# Editing a nanobody against a bacterial Rrf2 family transcriptional regulator

The target is a bacterial Rrf2 family transcriptional regulator, with the sequence: MLRFSKKSDYGLIALKHIASQGEDNVVNAREISEKYNLPPDLLAKILQSLSKSGIIKSQFGSGGGYRMAKKPSEVTLKEIVQSIDGPVHLVGCSREDTDCSIEPQCTIKQMLLNVEQKLEAFFSTITLKDI

The starting nanobody, numbered sequentially along its chain, is: QVQLQESGGGVVGPGGSLRLACAFSGRTDSIQSAAWFRQTPGEERDFVAAIEIYAGSTSYGDFVEGRFTITRDNAKNTVNLQMNFLKPEDTADYYCAAKAFDSGGEEKIYWGQGTQVTVSS

Structure prediction before any mutation:
């Protein structure tokens, strides 16, 4: 089965909500967690990842919360998913994998890397505004 | 879970400068934004400046009038307030604050103990 991770699903939900508030309005983590019934500890990690990646930003104060750091049309699905789950990998013996001795799998490694690049390119064509 | 320690307060003449520092410790990677507030005896804390830790966006209280600059140093886990052209009205206790997630995912505001700034007339 091919699907987004639970973290990525929740991140997309949170981002759509934040973006729907417009550029001048903020929304706090509790509001998002309560509205969409998201686990608070998981949402906190998601919001931290999105903030570190520059997709959202936090505002201090009594009217504080989160807002978009970029326009929704400038935020790609690739950026969102990479911020939360990291890069797409189809090859088990990637640059970080120590179990890359299987000859048949090594023979097709370049083809699978090419597919990875095409998937990433496709994700780069989809923006938060399109969702 | 986040601890804040201010430093750099002191006595300065009118028109002088001071640089305040706020050092973070503990769960510093959970910090989303930081701010400075000030308080005179018998009054509520006034907003001075804020900075978003990752985006770097800043905001200032109206009374700052371009005289103060908030910056961050992520390598040192500090947020600094450069205060120039100080006036007697700037005499106050200055508090650092941070908005961060606790271990349960709840957003909390953590405060330092304060540092005194005195601008002698």

Every structure here, like every gain, loss or retention of binding, is computed rather than measured.

## p.Glu106Tyr

The edit p.Glu106Tyr, in the binder's CDR3, is expected to leave affinity about the same as in the parent, meaning the best design so far (here, the starting nanobody). Glu106 forms a salt bridge with target Arg30, whereas the uncharged tyrosine rests against target Pro40. Binder Glu107 gains a hydrogen bond to the backbone of target Ala29, and binder Ser33 loses contact with target Phe60. These changes may offset one another, and the edit is not kept.

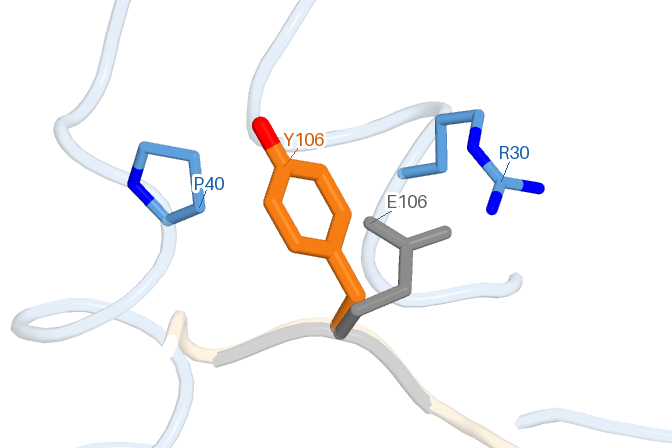
The binder edit p.Glu106Tyr is shown with the old side chain in gray, the new one in orange, and target Arg30 and Pro40 in blue. Here and below, any dashes link polar atoms that lie close in one sampled model; the text counts only contacts that most of the models share.

## p.Glu52Asp

In CDR2, p.Glu52Asp is expected to enhance affinity. Glu52 lies against target Lys57 and Ser58. Aspartate retains the Lys57 contact and hydrogen-bonds to both the backbone and side chain of Ser58, suggesting that the shorter side chain places the same charge more favorably. Binder Gln32 also gains a backbone hydrogen bond to target Ser58, and binder Ile109 meets target Phe60. This mutant becomes the parent.

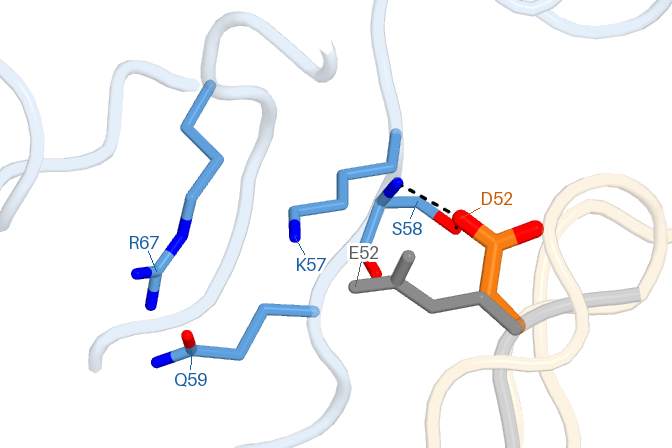
The edit p.Glu52Asp is shown with target Lys57, Ser58, Gln59 and Arg67.

## p.Gln32Tyr

The CDR1 edit p.Gln32Tyr is expected to reduce affinity. In the parent, Gln32 hydrogen-bonds to target Tyr66 and makes a backbone hydrogen bond to target Ser58. Tyrosine preserves the latter and leans on Ser58, but the Tyr66 bond disappears, as does the contact between binder Ile109 and target Phe60. The ring seems a poor substitute for a flexible amide, and Gln32 stays.

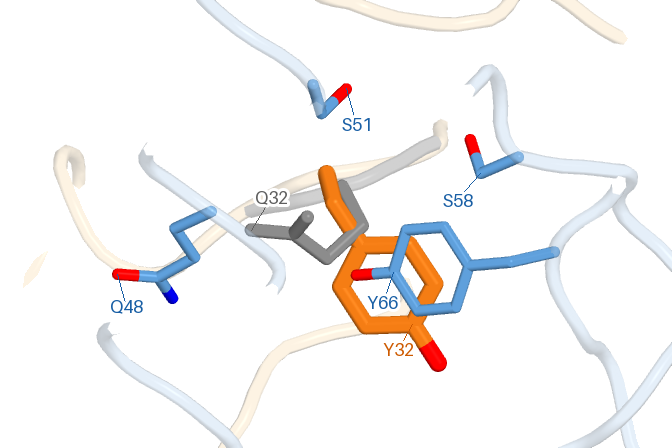
Target Gln48, Ser51, Ser58 and Tyr66 are drawn around p.Gln32Tyr.

## p.Ser30Asn

Predicted affinity is essentially unchanged by p.Ser30Asn, also in CDR1. Serine and asparagine are both small and polar, and each only grazes target Gln48, so the exchange probably has little to act on. It is not carried forward.

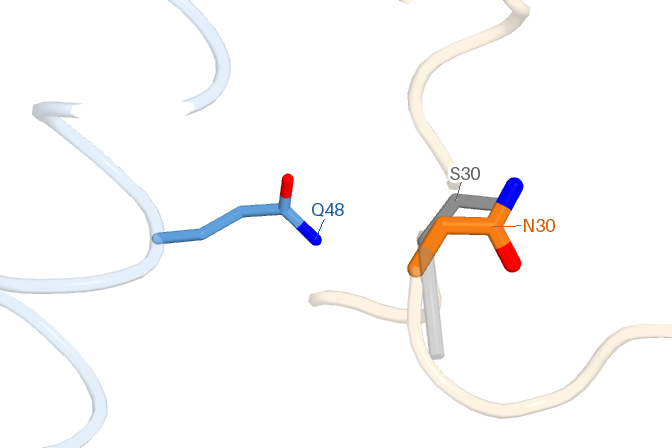
The edit p.Ser30Asn appears beside target Gln48.

## p.Gly104Ala

In CDR3, p.Gly104Ala is expected to preserve affinity. Glycine sits at the fringe of target Pro40 and Asp41, and the added methyl group makes no firmer contact with either. The parent keeps its glycine.

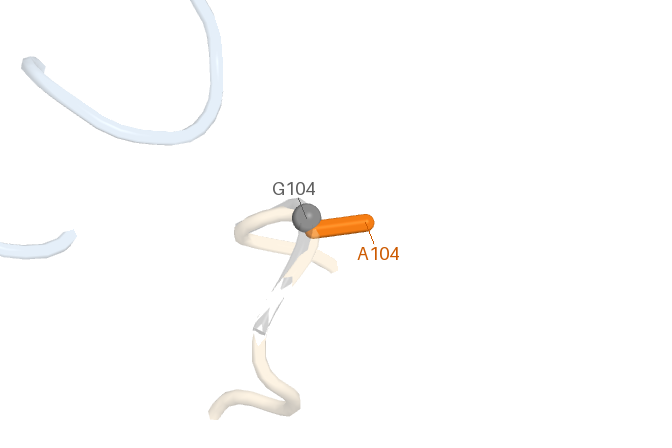
The edit p.Gly104Ala is shown with no target residue near enough to draw.

## p.Phe101Tyr

The edit p.Phe101Tyr, in CDR3, is expected to reduce affinity sharply. Phe101 nestles among target Ala29, Ala44, Leu47, Gln48 and Tyr66, a largely nonpolar patch. The mutant cannot be placed reliably on the target, so its contacts are unknown. The added hydroxyl may lack room, or may be buried without a hydrogen-bonding partner. Phe101 is retained.

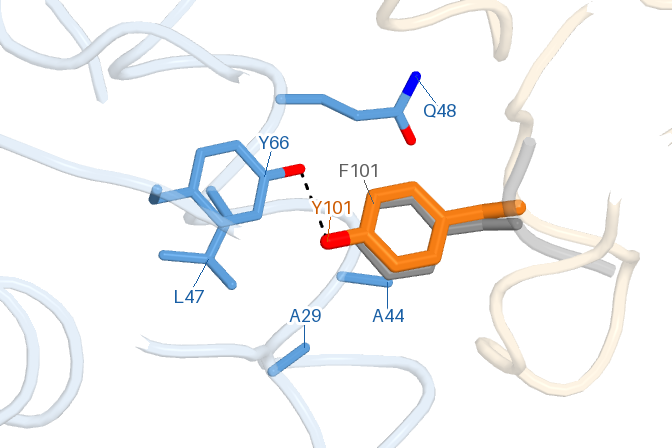
The edit p.Phe101Tyr is shown among target Ala29, Ala44, Leu47, Gln48 and Tyr66.

## p.Tyr54His

With p.Tyr54His in CDR2, a large reduction in affinity is expected. Tyr54 lies against Ser51 and Lys52 on a target helix, whereas the mutant has no dependable modelled position. The smaller, more polar histidine ring may cover this surface less well. The edit is dropped.

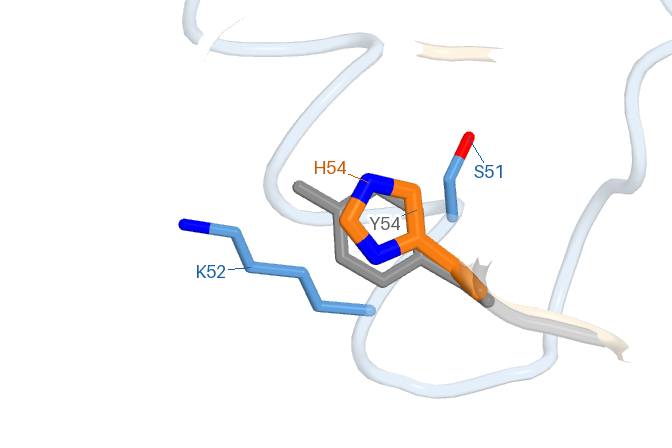
The p.Tyr54His mutant is laid onto the parent's pose, beside target Ser51 and Lys52.

## p.Ser103Arg

The CDR3 edit p.Ser103Arg is expected to make little difference to affinity. Serine only brushes target Asp41. Arginine could in principle pair with that carboxylate, but its contact is just as marginal and no salt bridge appears. The parent is unchanged.

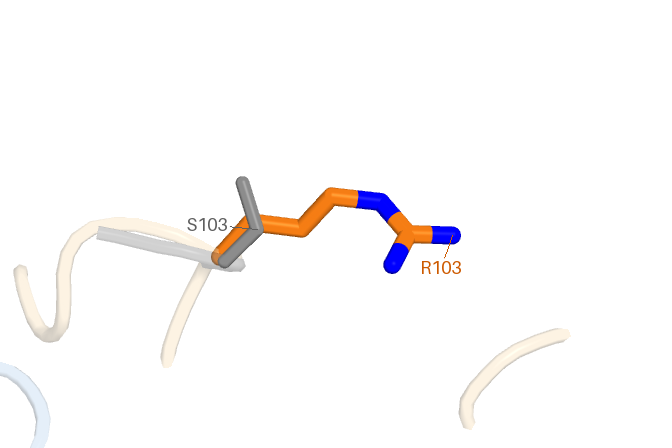
The edit p.Ser103Arg is shown with no target residue within drawing distance.

## p.Ser33Asp

In CDR1, p.Ser33Asp is expected to reduce affinity greatly. Ser33 sits against target Phe60, which binder Ala35, Phe37 and Ala97 also touch. No trustworthy complex emerges for the mutant, but a plausible cost is stripping water from a carboxylate to place it beside an aromatic ring. Serine stays.

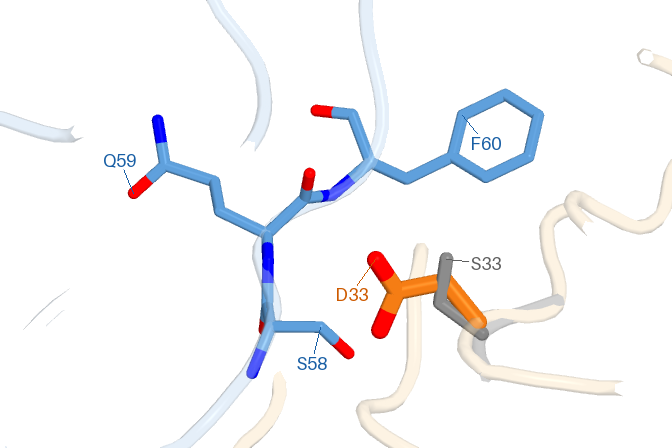
The p.Ser33Asp mutant is overlaid on the parent's pose, with target Ser58, Gln59 and Phe60.

## p.Gly104Arg

Affinity is expected to hold steady with p.Gly104Arg in CDR3. Like glycine and alanine, arginine scarcely reaches target Pro40 and Asp41. The salt bridge between binder Glu106 and target Arg30 is lost without evident cost, which suggests that it contributes little. The edit is not adopted.

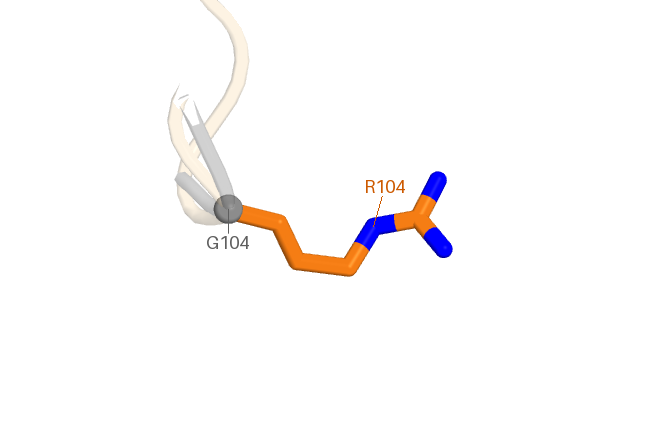
The edit p.Gly104Arg is shown without target residues, none being close enough.

## p.Ala97Trp

A steep reduction in affinity is expected from p.Ala97Trp, at the base of CDR3. The alanine is in direct contact with target Phe60, and the mutant yields no reliable bound arrangement. The bulky indole probably takes up space that Phe60 needs, and the parent keeps Ala97.

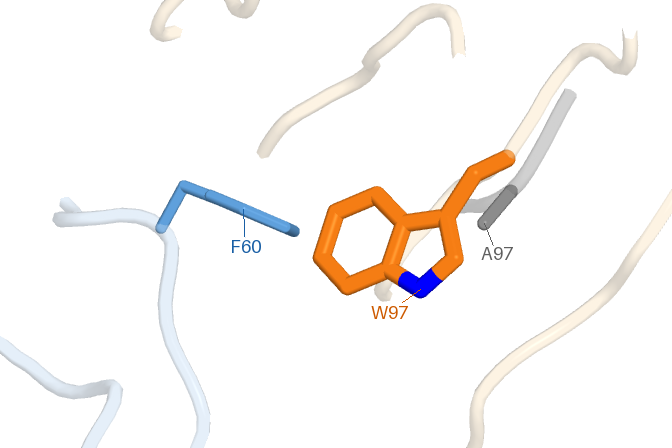
The edit p.Ala97Trp appears next to target Phe60.

## p.Ser57Phe

The CDR2 edit p.Ser57Phe is expected to leave affinity much as it is. Binder Ser57 hardly meets target Lys57, while phenylalanine settles against it. The contacts do not explain why this added packing brings no benefit. The edit is set aside.

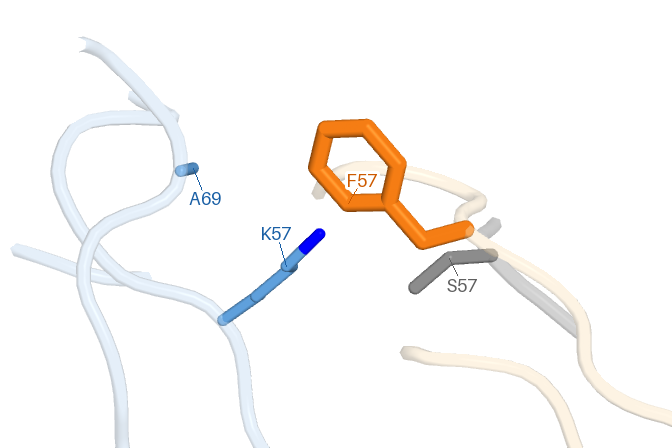
The binder edit p.Ser57Phe is shown with target Lys57 and Ala69.

## p.Ala55Val

Nearby in CDR2, p.Ala55Val is expected to enhance affinity. In the current parent, Ala55 makes only glancing contact with target Lys57, whereas valine packs against it. Lysine has a hydrocarbon stem beneath its charge, which may suit a small branched, nonpolar neighbor. This mutant, carrying Asp52 and Val55, becomes the parent.

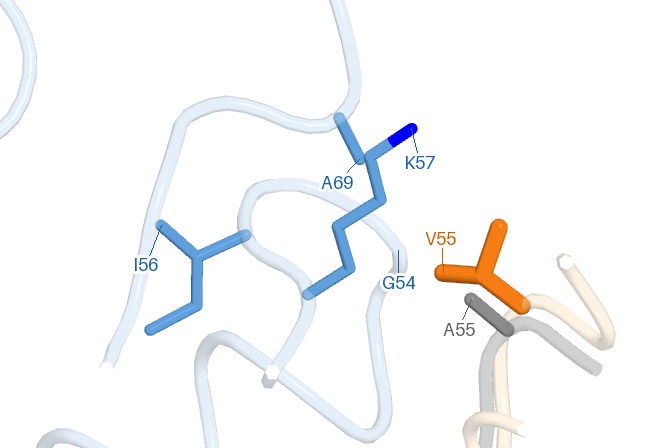
Target Gly54, Ile56, Lys57 and Ala69 are drawn around p.Ala55Val.

## p.Asp52Gln

The edit p.Asp52Gln, in CDR2, is expected to reduce affinity severely. Asp52 touches target Lys57 and hydrogen-bonds to the backbone of target Ser58; the mutant's placement is too uncertain to describe. Glutamine removes the charge and restores the length of glutamate. Since both longer residues fare worse than aspartate, reach probably matters, and charge may too. Asp52 remains.

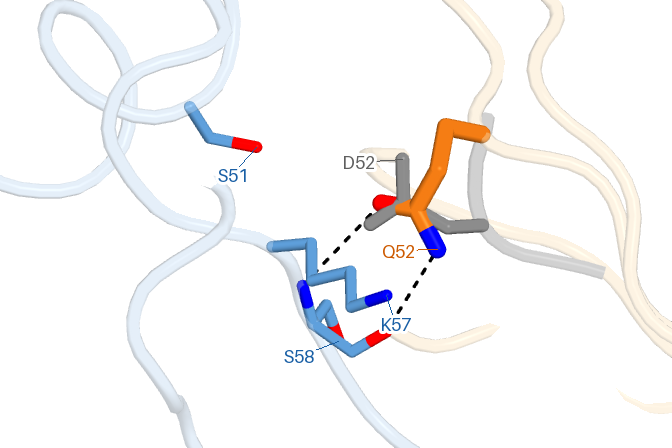
The edit p.Asp52Gln is shown with target Ser51, Lys57 and Ser58.

## p.Gln32Tyr revisited

Made in the new parent, p.Gln32Tyr is again expected to reduce affinity. Here the CDR1 glutamine hydrogen-bonds to target Ser51. Tyrosine gives up that bond, keeps the backbone bond to target Ser58, and lies against target Ser58 and Tyr66.

Although binder Ala50 gains contact with target Phe60, CDR3 appears to loosen. Its Lys99 and Glu107 lose hydrogen bonds to the target's Gln59 backbone and Tyr66 respectively, and its Phe101 parts from target Leu47. The edit is discarded.

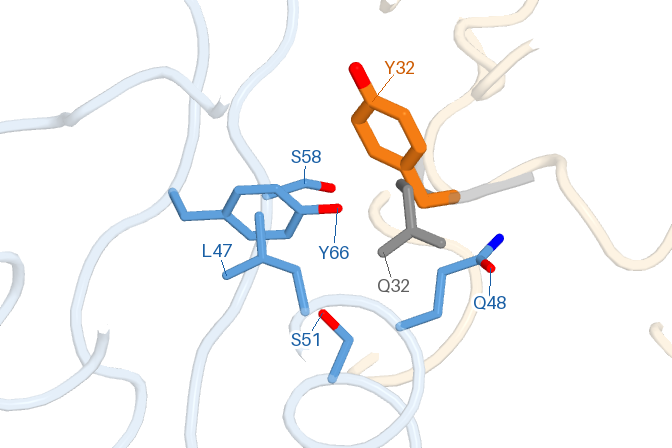
The edit p.Gln32Tyr appears among target Leu47, Gln48, Ser51, Ser58 and Tyr66.

## p.Ser33Asp revisited

In the same parent, p.Ser33Asp is once more expected to reduce affinity greatly. The CDR1 serine now only skims target Ser58 and Phe60, yet the mutant again lacks a credible complex. Even a lightly touching position, it seems, can be unsuited to a negative charge. Ser33 is kept.

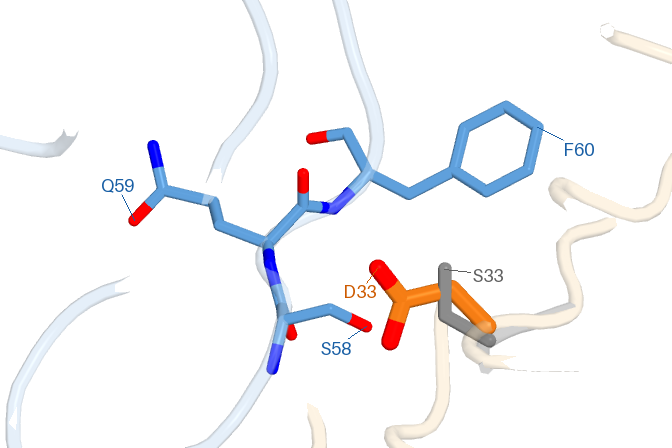
The p.Ser33Asp mutant is superimposed on the parent's pose, near target Ser58, Gln59 and Phe60.

## p.Asp29Glu/p.Lys99Asn/p.Glu106Gln

Together, p.Asp29Glu/p.Lys99Asn/p.Glu106Gln are expected to enhance affinity greatly. In CDR1, Asp29 grazes target Gln48 and Lys52, and Glu29 grazes only Gln48. In CDR3, Glu106 has no persistent target contact in this parent, and Gln106 just reaches target Pro40. Also in CDR3, Asn99 stays against target Phe60, as lysine does, but hydrogen-bonds to the target backbone at Gly61 instead of Gln59.

Binder Glu107 gains contact with target Gly63 and Gly64, and binder Ile109 with target Gly61, while binder Gln32 loses its backbone bond to target Ser58. The shorter residue at 99 may let CDR3 fit this glycine-rich loop more closely, but no edit can be credited alone. The mutant becomes the parent.

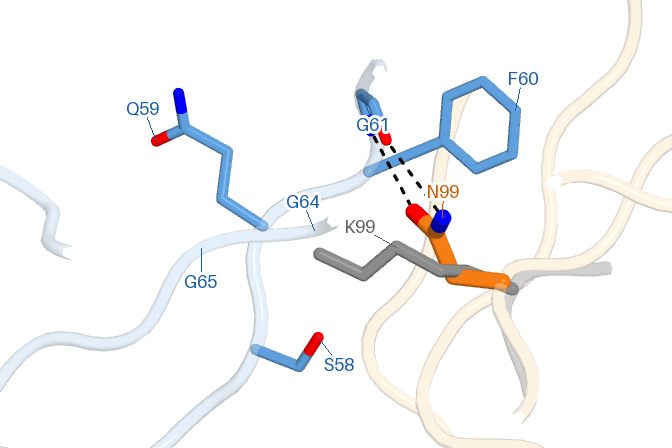
The edit p.Lys99Asn is shown with target Ser58, Gln59, Phe60, Gly61, Gly64 and Gly65.

## p.Asn99Leu

In CDR3, p.Asn99Leu is expected to reduce affinity sharply. Leucine is similar in size and still touches target Phe60, but its side chain cannot hydrogen-bond, and the link to the target Gly61 backbone disappears. Binder Glu107 leaves target Gly63 and Gly64, and binder Ser33 leaves Phe60.

New hydrogen bonds from binder Gln32 and Asp52 to target Ser58, and from Glu107 to the target Ala29 backbone, do not compensate. This suggests that the target loop favors a polar partner at 99. Asn99 stays.

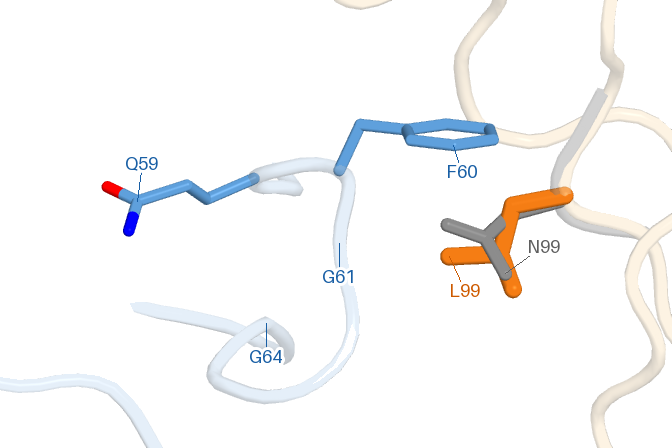
Target Gln59, Phe60, Gly61 and Gly64 are drawn around p.Asn99Leu.

## The resulting design and the target's preferences

The best design overall carries p.Asp29Glu/p.Glu52Asp/p.Ala55Val/p.Lys99Asn/p.Glu106Gln. Its interface is confidently modelled, and these edits are expected to enhance affinity greatly over the start.

Its sequence is: QVQLQESGGGVVGPGGSLRLACAFSGRTESIQSAAWFRQTPGEERDFVAAIDIYVGSTSYGDFVEGRFTITRDNAKNTVNLQMNFLKPEDTADYYCAANAFDSGGQEKIYWGQGTQVTVSS

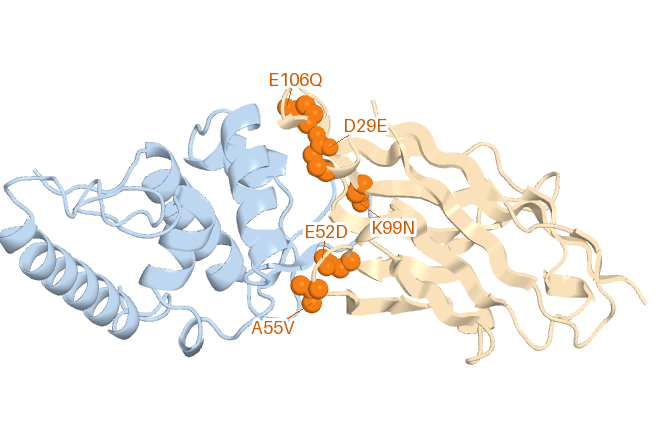
The final complex is shown with the target in pale blue, the binder in pale orange, and side chains that differ from the start as orange spheres.

The predictions favor a binder that surrounds target Phe60, here with Ser33, Ala35, framework Phe37, Ala97, Asn99 and Ile109. Small, uncharged residues suit binder positions 33 and 97, and a short amide at 99 reaches the target loop's backbone, with binder Glu107 lying along that loop and bonding to target Tyr66. Along the target strand at Lys57 and Ser58, the preference is for a short carboxylate at binder position 52 and a compact nonpolar group at 55. Against the target helices, it is for phenylalanine at 101, tyrosine at 54 and a hydrogen-bonding glutamine at 32.

The same predictions argue against aspartate at 33, great bulk at 97, leucine at 99, longer side chains at 52, histidine at 54, and tyrosine at 32 or 101. Binder positions 30, 57, 103, 104 and 106 tolerate the single edits tried, but gain nothing evident from them.